Interviewer: The target is a DUF370 domain-containing protein from Bacillota: MLLHIGGDTVVRTGDIIGIFDMDTSTVGKATRDFLTKAEQQKRVQYVNYDLPKSYVLTKETVYISPLNVSTLIKRWK

The starting nanobody, numbered sequentially like the target, is: DVQLVESGGGLVQPGGSLRLSCAASESNYFTGIGAWYRQGPGEQRELVAVILENGGTRYADSVKGRFTISRDNAKNMVYLLMSNLRPEDTAVYYCNRLALGPWGQGTQVTVSS

Predicted structure:
Amino acid sequence: MLLHIGGDTVVRTGDIIGIFDMDTSTVGKATRDFLTKAEQQKRVQYVNYDLPKSYVLTKETVYISPLNVSTLIKRWK
Amino acid sequence: DVQLVESGGGLVQPGGSLRLSCAASESNYFTGIGAWYRQGPGEQRELVAVILENGGTRYADSVKGRFTISRDNAKNMVYLLMSNLRPEDTAVYYCNRLALGPWGQGTQVTVSS
Repeated sequence: MLLHIGGDTVVRTGDIIGIFDMDTSTVGKATRDFLTKAEQQKRVQYVNYDLPKSYVLTKETVYISPLNVSTLIKRWK
Repeated sequence: DVQLVESGGGLVQPGGSLRLSCAASESNYFTGIGAWYRQGPGEQRELVAVILENGGTRYADSVKGRFTISRDNAKNMVYLLMSNLRPEDTAVYYCNRLALGPWGQGTQVTVSS
């Protein structure tokens, strides 16, 4: 199944490790280290130019999405 | 873990300006994404500005046109220039990158006559 995460960007739902709200999420050190490594390895993709509201983590790519988590969950259903 | 130190806050009158600074204990911490958040009394922390790896900037609607995020990679610093401040900008301001790192103590900004 594909999830549309803003702009022209879609991801396979089976590839998604997690979805985090940029305003309210708190994550542990392991997740922060993963995100830091992804950023350093240039594996962060910005979906468009709007203010980011969520991260969509996959194994290969961290997507910075303008859609909030509630919108993404509704689209997933 | 990295230590983040925010500074430059203070008490200002409405319409005033402040420049916030953020230092990280690890070099190259902000070469990817830099961000500023704020948290008002009894509220959740909210993102107000982002500077992307390519230098692009994004702002919350409530601060667009009044705040400017920038960074100095050589000094490992991120800045927030706040102009035309309003009472609703009163909050503790925090810097971060992907919004998921450790949090510093923040710097208090109070806008009051």

Designer: Every structure and outcome here is computed, and none is confirmed by experiment.

Interviewer: Consider Y59L+L98M in the binder. Is it worth making?

Designer: Probably not; binding is predicted to fall. In CDR3, L98 rests against target Y55 and hydrogen-bonds to it through the backbone, while Y59 in CDR2 only grazes target L51. The variant has no reliable placement, so neither substitution can be singled out.

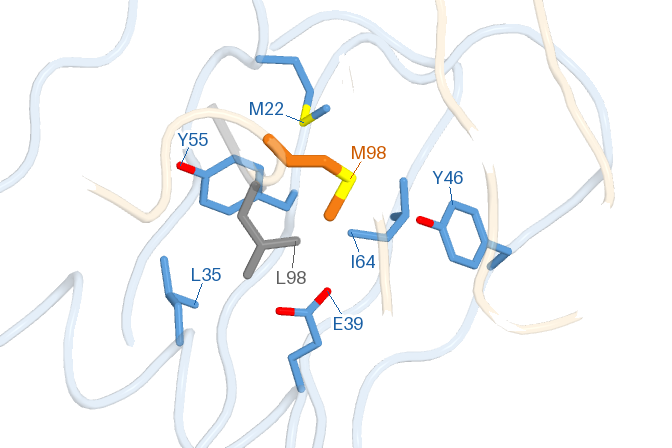
L98M near target M22, Y55 and I64, with the old side chain gray, the new one orange and target residues blue. Throughout, dashed lines are the polar contacts of just the one model drawn; the description keeps to bonds found in a majority of the models.

Interviewer: Is binding better after R58F+L100D, or not?

Designer: It's predicted to be worse, with an uncertain pose. Binder R58 in CDR2 loses the group that hydrogen-bonds to the backbone of target Y49. In CDR3, L100 lies against target S25, V27, L35 and Y55, largely nonpolar surroundings that may suit aspartate poorly.

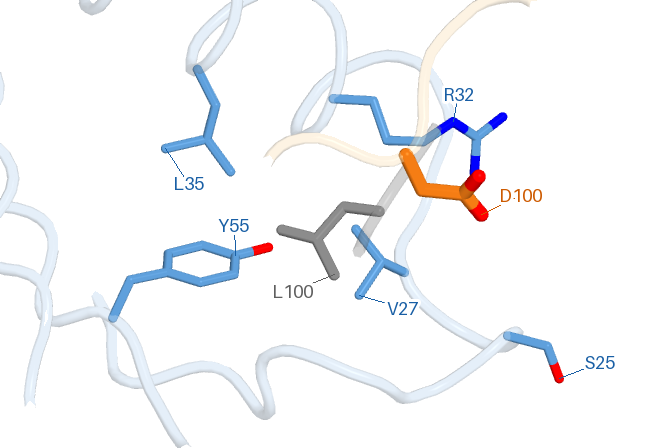
L100D beside target V27, L35 and Y55.

Interviewer: Would G56S+G101E count as affinity maturation?

Designer: No, it erodes predicted affinity. Binder G56 in CDR2 has no lasting contact, and G101 in CDR3 just brushes target R32. The variant doesn't dock convincingly, which those sparse contacts can't explain.

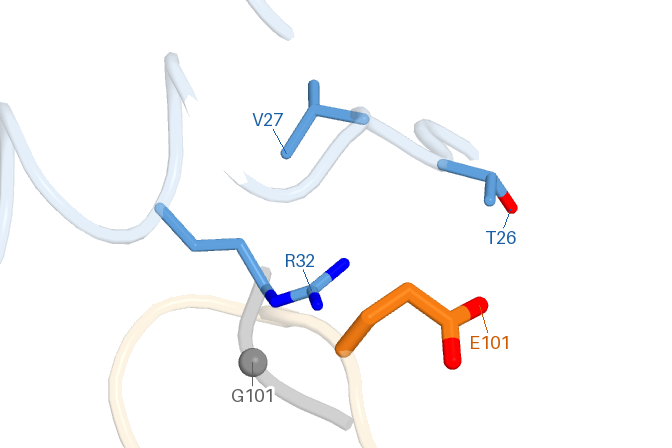
G101E near target T26, V27 and R32, with the variant laid onto the earlier pose.

Interviewer: Is R58I+L100Q worthwhile?

Designer: Probably, yes. A gain in binding is predicted, and this becomes the parent sequence. Binder I58 gives up arginine's hydrogen bond but meets target L51 and P52 as well as Y49, a plausible fit for a branched hydrocarbon. Binder Q100 keeps target L35 and trades its other neighbors for R32. Binder L52 also reaches target Y49, while L98 leaves target Y55. Either substitution could supply the gain.

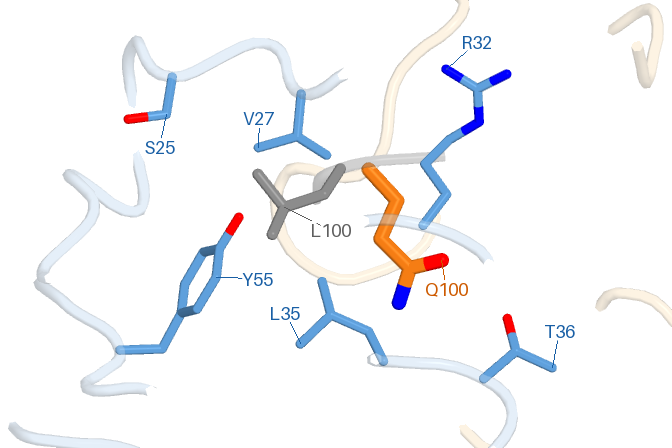
L100Q among target V27, R32, L35 and Y55.

Interviewer: Does G32S+I58T improve binding?

Designer: No, the prediction is far worse, with no dependable pose. Threonine puts a hydroxyl where binder I58 meets target Y49, L51 and P52, possibly weakening that nonpolar contact. But binder G32, in CDR1 at the fringe of target E39, changes too.

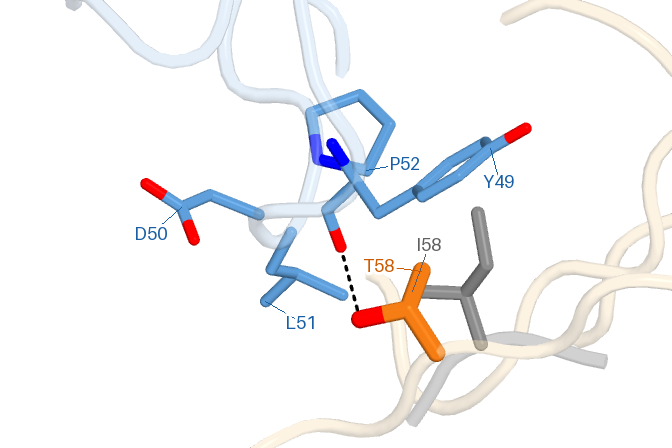
I58T beside target Y49, L51 and P52.

Interviewer: Would Y59F+L98P mature affinity?

Designer: No, predicted affinity drops, and the placement is unclear. Binder Y59, marginal to target L51, loses only its hydroxyl. Proline replaces the leucine touching target M22 and removes a backbone NH, so it might distort CDR3.

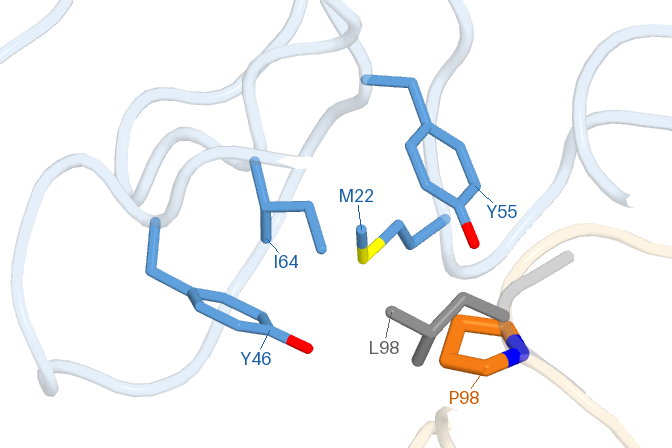
L98P near target M22, Y46 and Y55.

Interviewer: What about I33P+G101Y? Worth it?

Designer: Probably not; weaker binding is expected, without a settled pose. Binder I33 in CDR1 touches target Y46 and hydrogen-bonds through its backbone to target E39, a bond proline could disrupt. Tyrosine also adds bulk at binder 101, near target R32.

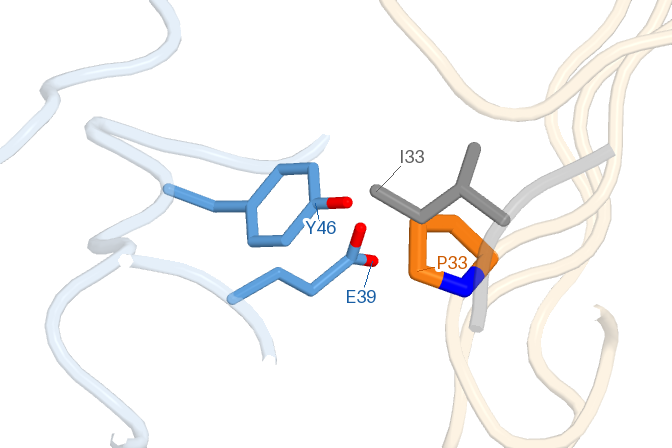
I33P beside target E39 and Y46.

Interviewer: Is binding better with Y59W+G101W?

Designer: It's modelled as worse. Binder Y59 and G101 only skim target L51 and R32, respectively. The large rings may be hard to accommodate, but the pose is too uncertain to show a clash.

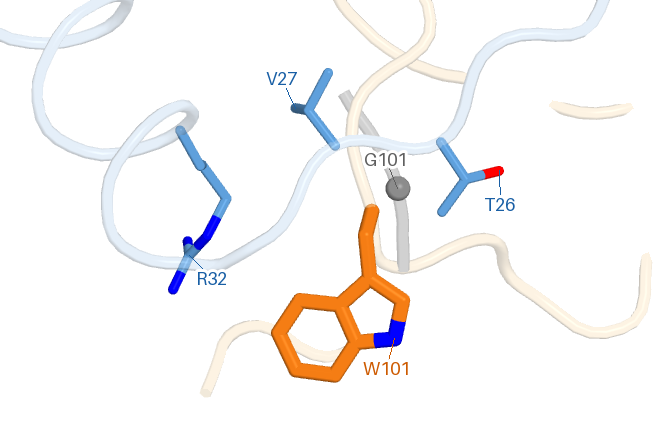
G101W near target T26, V27 and R32.

Interviewer: Is Y59L+Q100D an affinity-maturing change?

Designer: No, computed affinity declines, and no clear pose emerges. Binder Q100 lies against target R32 and L35, and the shorter, charged aspartate may fit poorly there despite the nearby arginine. Losing the ring at binder 59, near target L51, could also contribute.

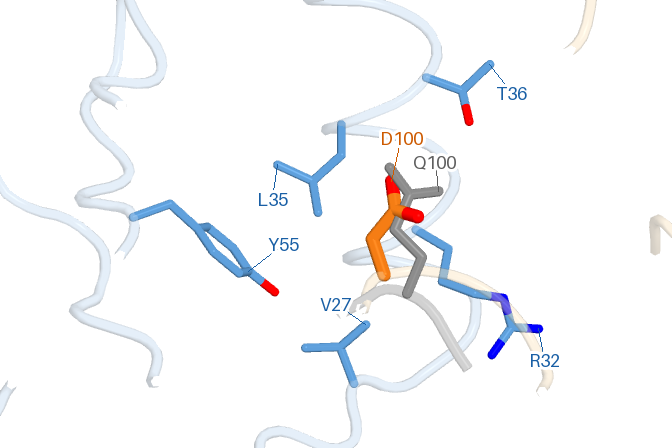
Q100D near target R32, L35 and T36.

Interviewer: Would G32R+G101T be worth making?

Designer: Probably not; a large loss of binding is predicted, with no trustworthy placement. These binder glycines make only glancing contact, G32 with target E39 and G101 with target R32. Their small size or backbone freedom may matter more than any charge pairing a new arginine offers.

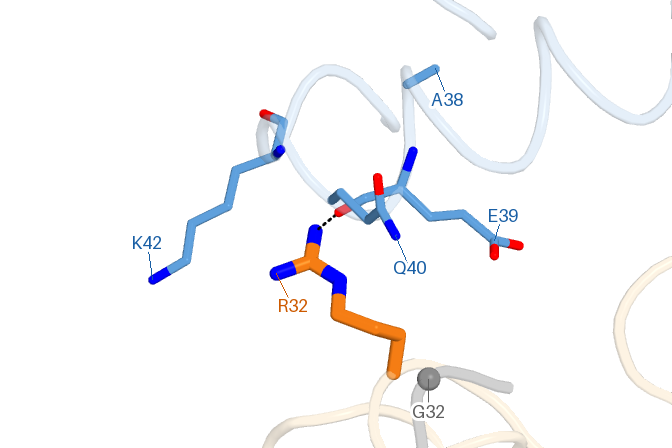
G32R near target E39, Q40 and K42.

Interviewer: Is binding better after L52I, or not?

Designer: Better, yes, as predicted, so it joins the parent sequence. This CDR2 position touches target Y46 and Y49 before and after, and binder L98 regains target Y55. Isoleucine branches closer to the backbone, which may fit those rings better or steady the loop.

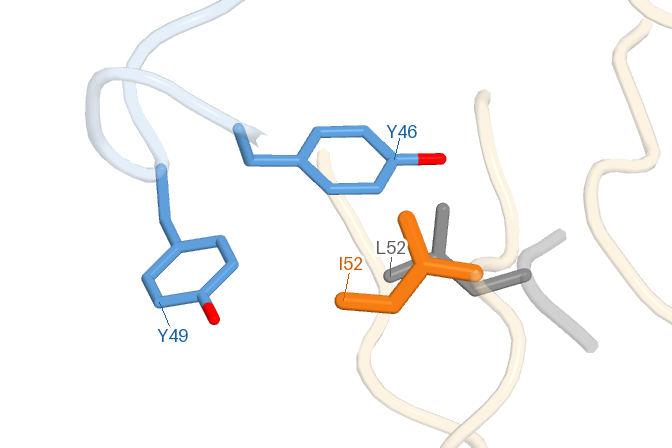
L52I beside target Y46 and Y49.

Interviewer: Would V50G+Y59R raise affinity?

Designer: No, predicted affinity falls sharply, and the docking is unreliable. Glycine removes the CDR2 side chain resting on target P52, while arginine brings charge near target L51. Either could disturb that nonpolar patch.

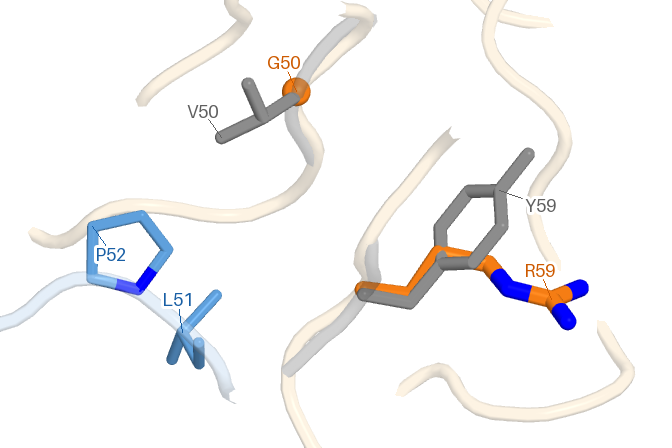
V50G+Y59R near target L51 and P52, with the variant laid onto the earlier pose.

Interviewer: Is E53D+R97H worth trying?

Designer: Probably not; binding is expected to weaken. Binder E53 in CDR2 forms a salt bridge with target K42, which D53 loses. Binder R97 in CDR3 pairs with target E39 and hydrogen-bonds to T36, whereas H97 hardly reaches either. Both replacements seem too short. Binder A99 also loses its backbone bond to target Y55, and a new bond from Q100 to the backbone of target D21 doesn't make up the difference.

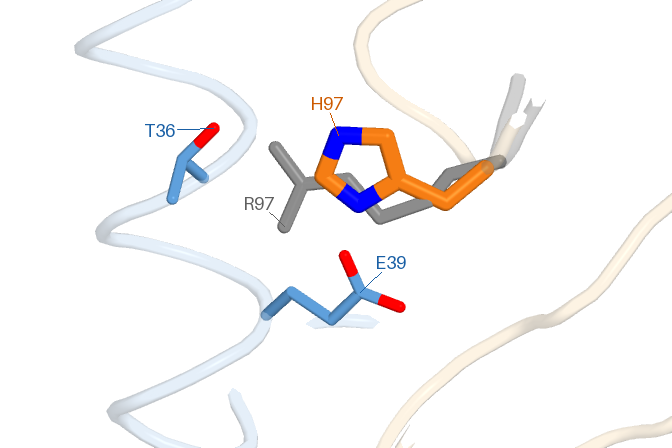
R97H beside target T36 and E39.

Interviewer: Does L98I+Q100N make binding better?

Designer: No, it's predicted to be worse. Binder L98 now nestles among target M22, L35, Y55 and I64, and isoleucine keeps only M22. Binder N100 loses glutamine's contacts with target R32 and L35, along with a backbone bond to V27. Shape and reach appear to matter even between similar residues.

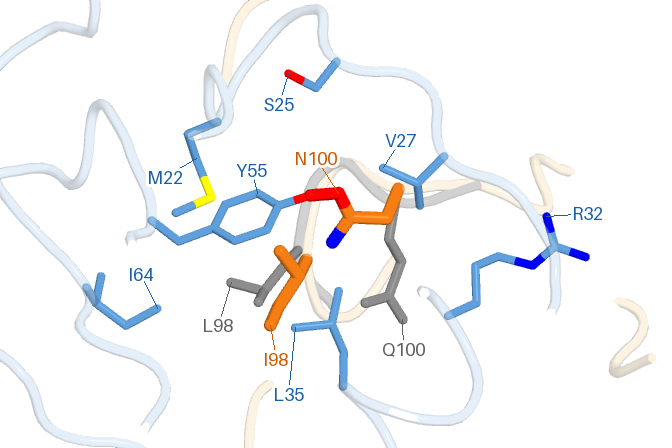
L98I+Q100N among target M22, V27, R32, L35 and Y55.

Interviewer: Would G101E alone mature affinity?

Designer: No, it erodes predicted affinity severely and leaves the pose unresolved. Binder G101 only brushes target S25, T26 and R32, yet this substitution is enough for the loss. I infer that CDR3 needs glycine's compactness or flexibility here, consistent with the other replacements at 101.

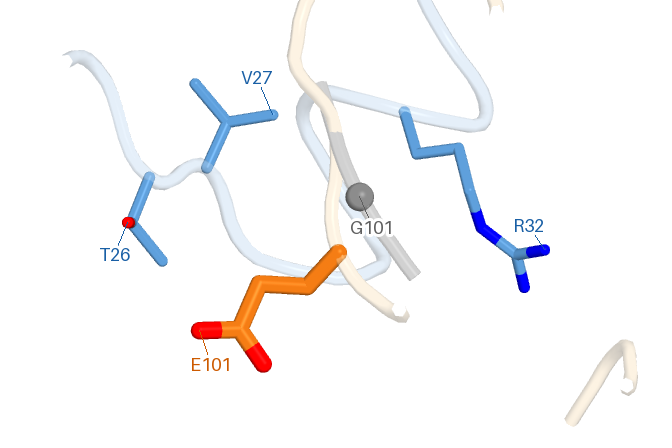
G101E near target T26, V27 and R32.

Interviewer: And L98M+G101Q, is that worth it?

Designer: Probably not; much weaker binding is predicted, with no credible pose. Methionine may fit differently among target M22, L35, Y55 and I64. However, the variant also replaces binder G101 near target R32, so methionine's own effect stays unknown.

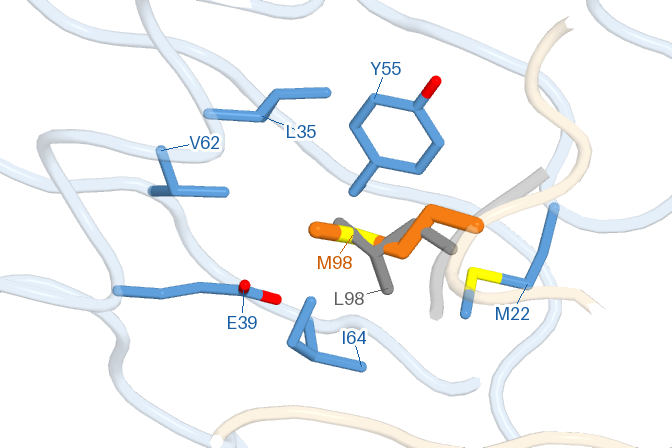
L98M among target M22, L35, Y55 and I64.

Interviewer: Is binding better after L98I+P102S?

Designer: It's worse in the prediction. Binder I98 keeps target M22 and Y55 but loses L35 and I64. In CDR3, P102 leans on target R32, and serine makes no stable contact. Framework L47 also loses its backbone bond to target D23, suggesting that the disturbance spreads beyond the loop.

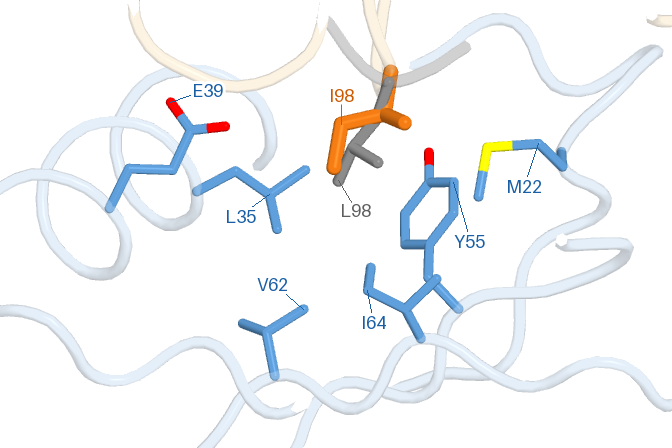
L98I near target M22, L35, Y55 and I64.

Interviewer: Would A99G count as affinity-maturing?

Designer: No, computed affinity goes down. Binder A99 in CDR3 touches target M22 and S25 and hydrogen-bonds through its backbone to Y55. Glycine retains only faint contact and loses the bond, and binder L98 slips off target Y55. The methyl group probably both fills space and steadies the loop.

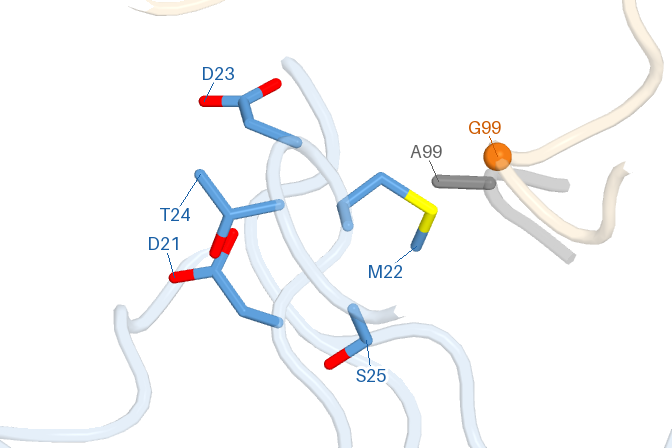
A99G near target M22, D23 and S25.

Interviewer: Is G56I+Q100F worth making?

Designer: Probably, yes. A large gain in binding is predicted, and both substitutions are kept. Binder I56 reaches target Y49, where glycine had no lasting contact. Binder F100 lies against target L35 and E39, giving up R32 and the backbone bond to V27. Binder L98 shifts from target Y55 to Y46, and I58 leaves target P52. Added nonpolar contact plausibly helps, though the two substitutions' shares can't be separated.

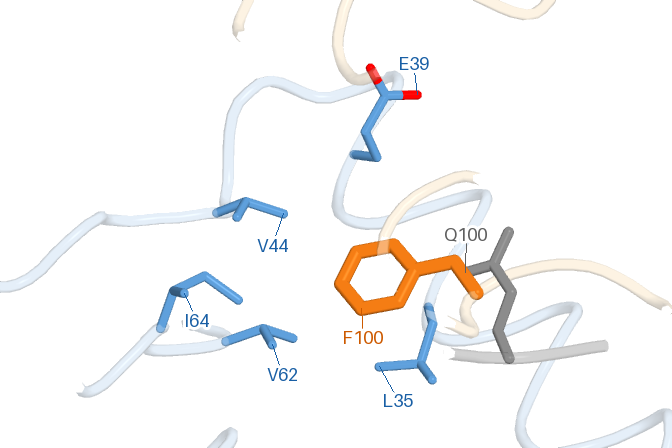
Q100F near target L35, E39, V44 and I64, with the old binder laid onto the new pose.

Interviewer: Which design comes out best overall?

Designer: That one, carrying L52I+G56I+R58I+L100F relative to the start. Its predicted binding is far better, and the modelled interface is moderately confident.

Its sequence is: DVQLVESGGGLVQPGGSLRLSCAASESNYFTGIGAWYRQGPGEQRELVAVIIENGITIYADSVKGRFTISRDNAKNMVYLLMSNLRPEDTAVYYCNRLAFGPWGQGTQVTVSS

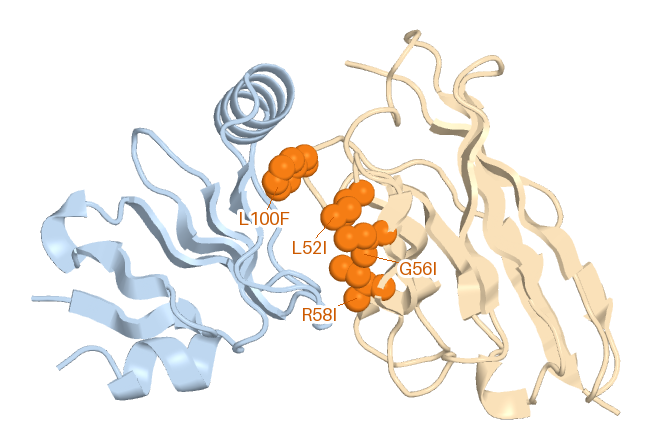
The final complex, with the target pale blue, the binder pale orange and side chains that differ from the start as orange spheres.

Interviewer: What does this target want from a binder?

Designer: The predictions favor branched nonpolar side chains in CDR2: V50, I52, I56 and I58 cover target Y46, Y49, L51 and P52. In CDR3, they favor leucine at 98 against target M22, Y46 and I64, and phenylalanine at 100 against target L35 and E39. Of the retained substitutions, only L52I shows its benefit in isolation.

Long charged side chains suit the polar contacts, with binder E53 reaching target K42, and R97 reaching target E39 and T36. The framework takes part too: binder D1 pairs with target R32, and Y37, R45 and L47 hydrogen-bond to target M22 or D23.

Single substitutions argue for keeping binder A99 and G101. With less certainty, since they come from pairs, the predictions discourage shortening the salt-bridging residues, putting aspartate or asparagine at 100, and replacing binder G32, Y59 or L98.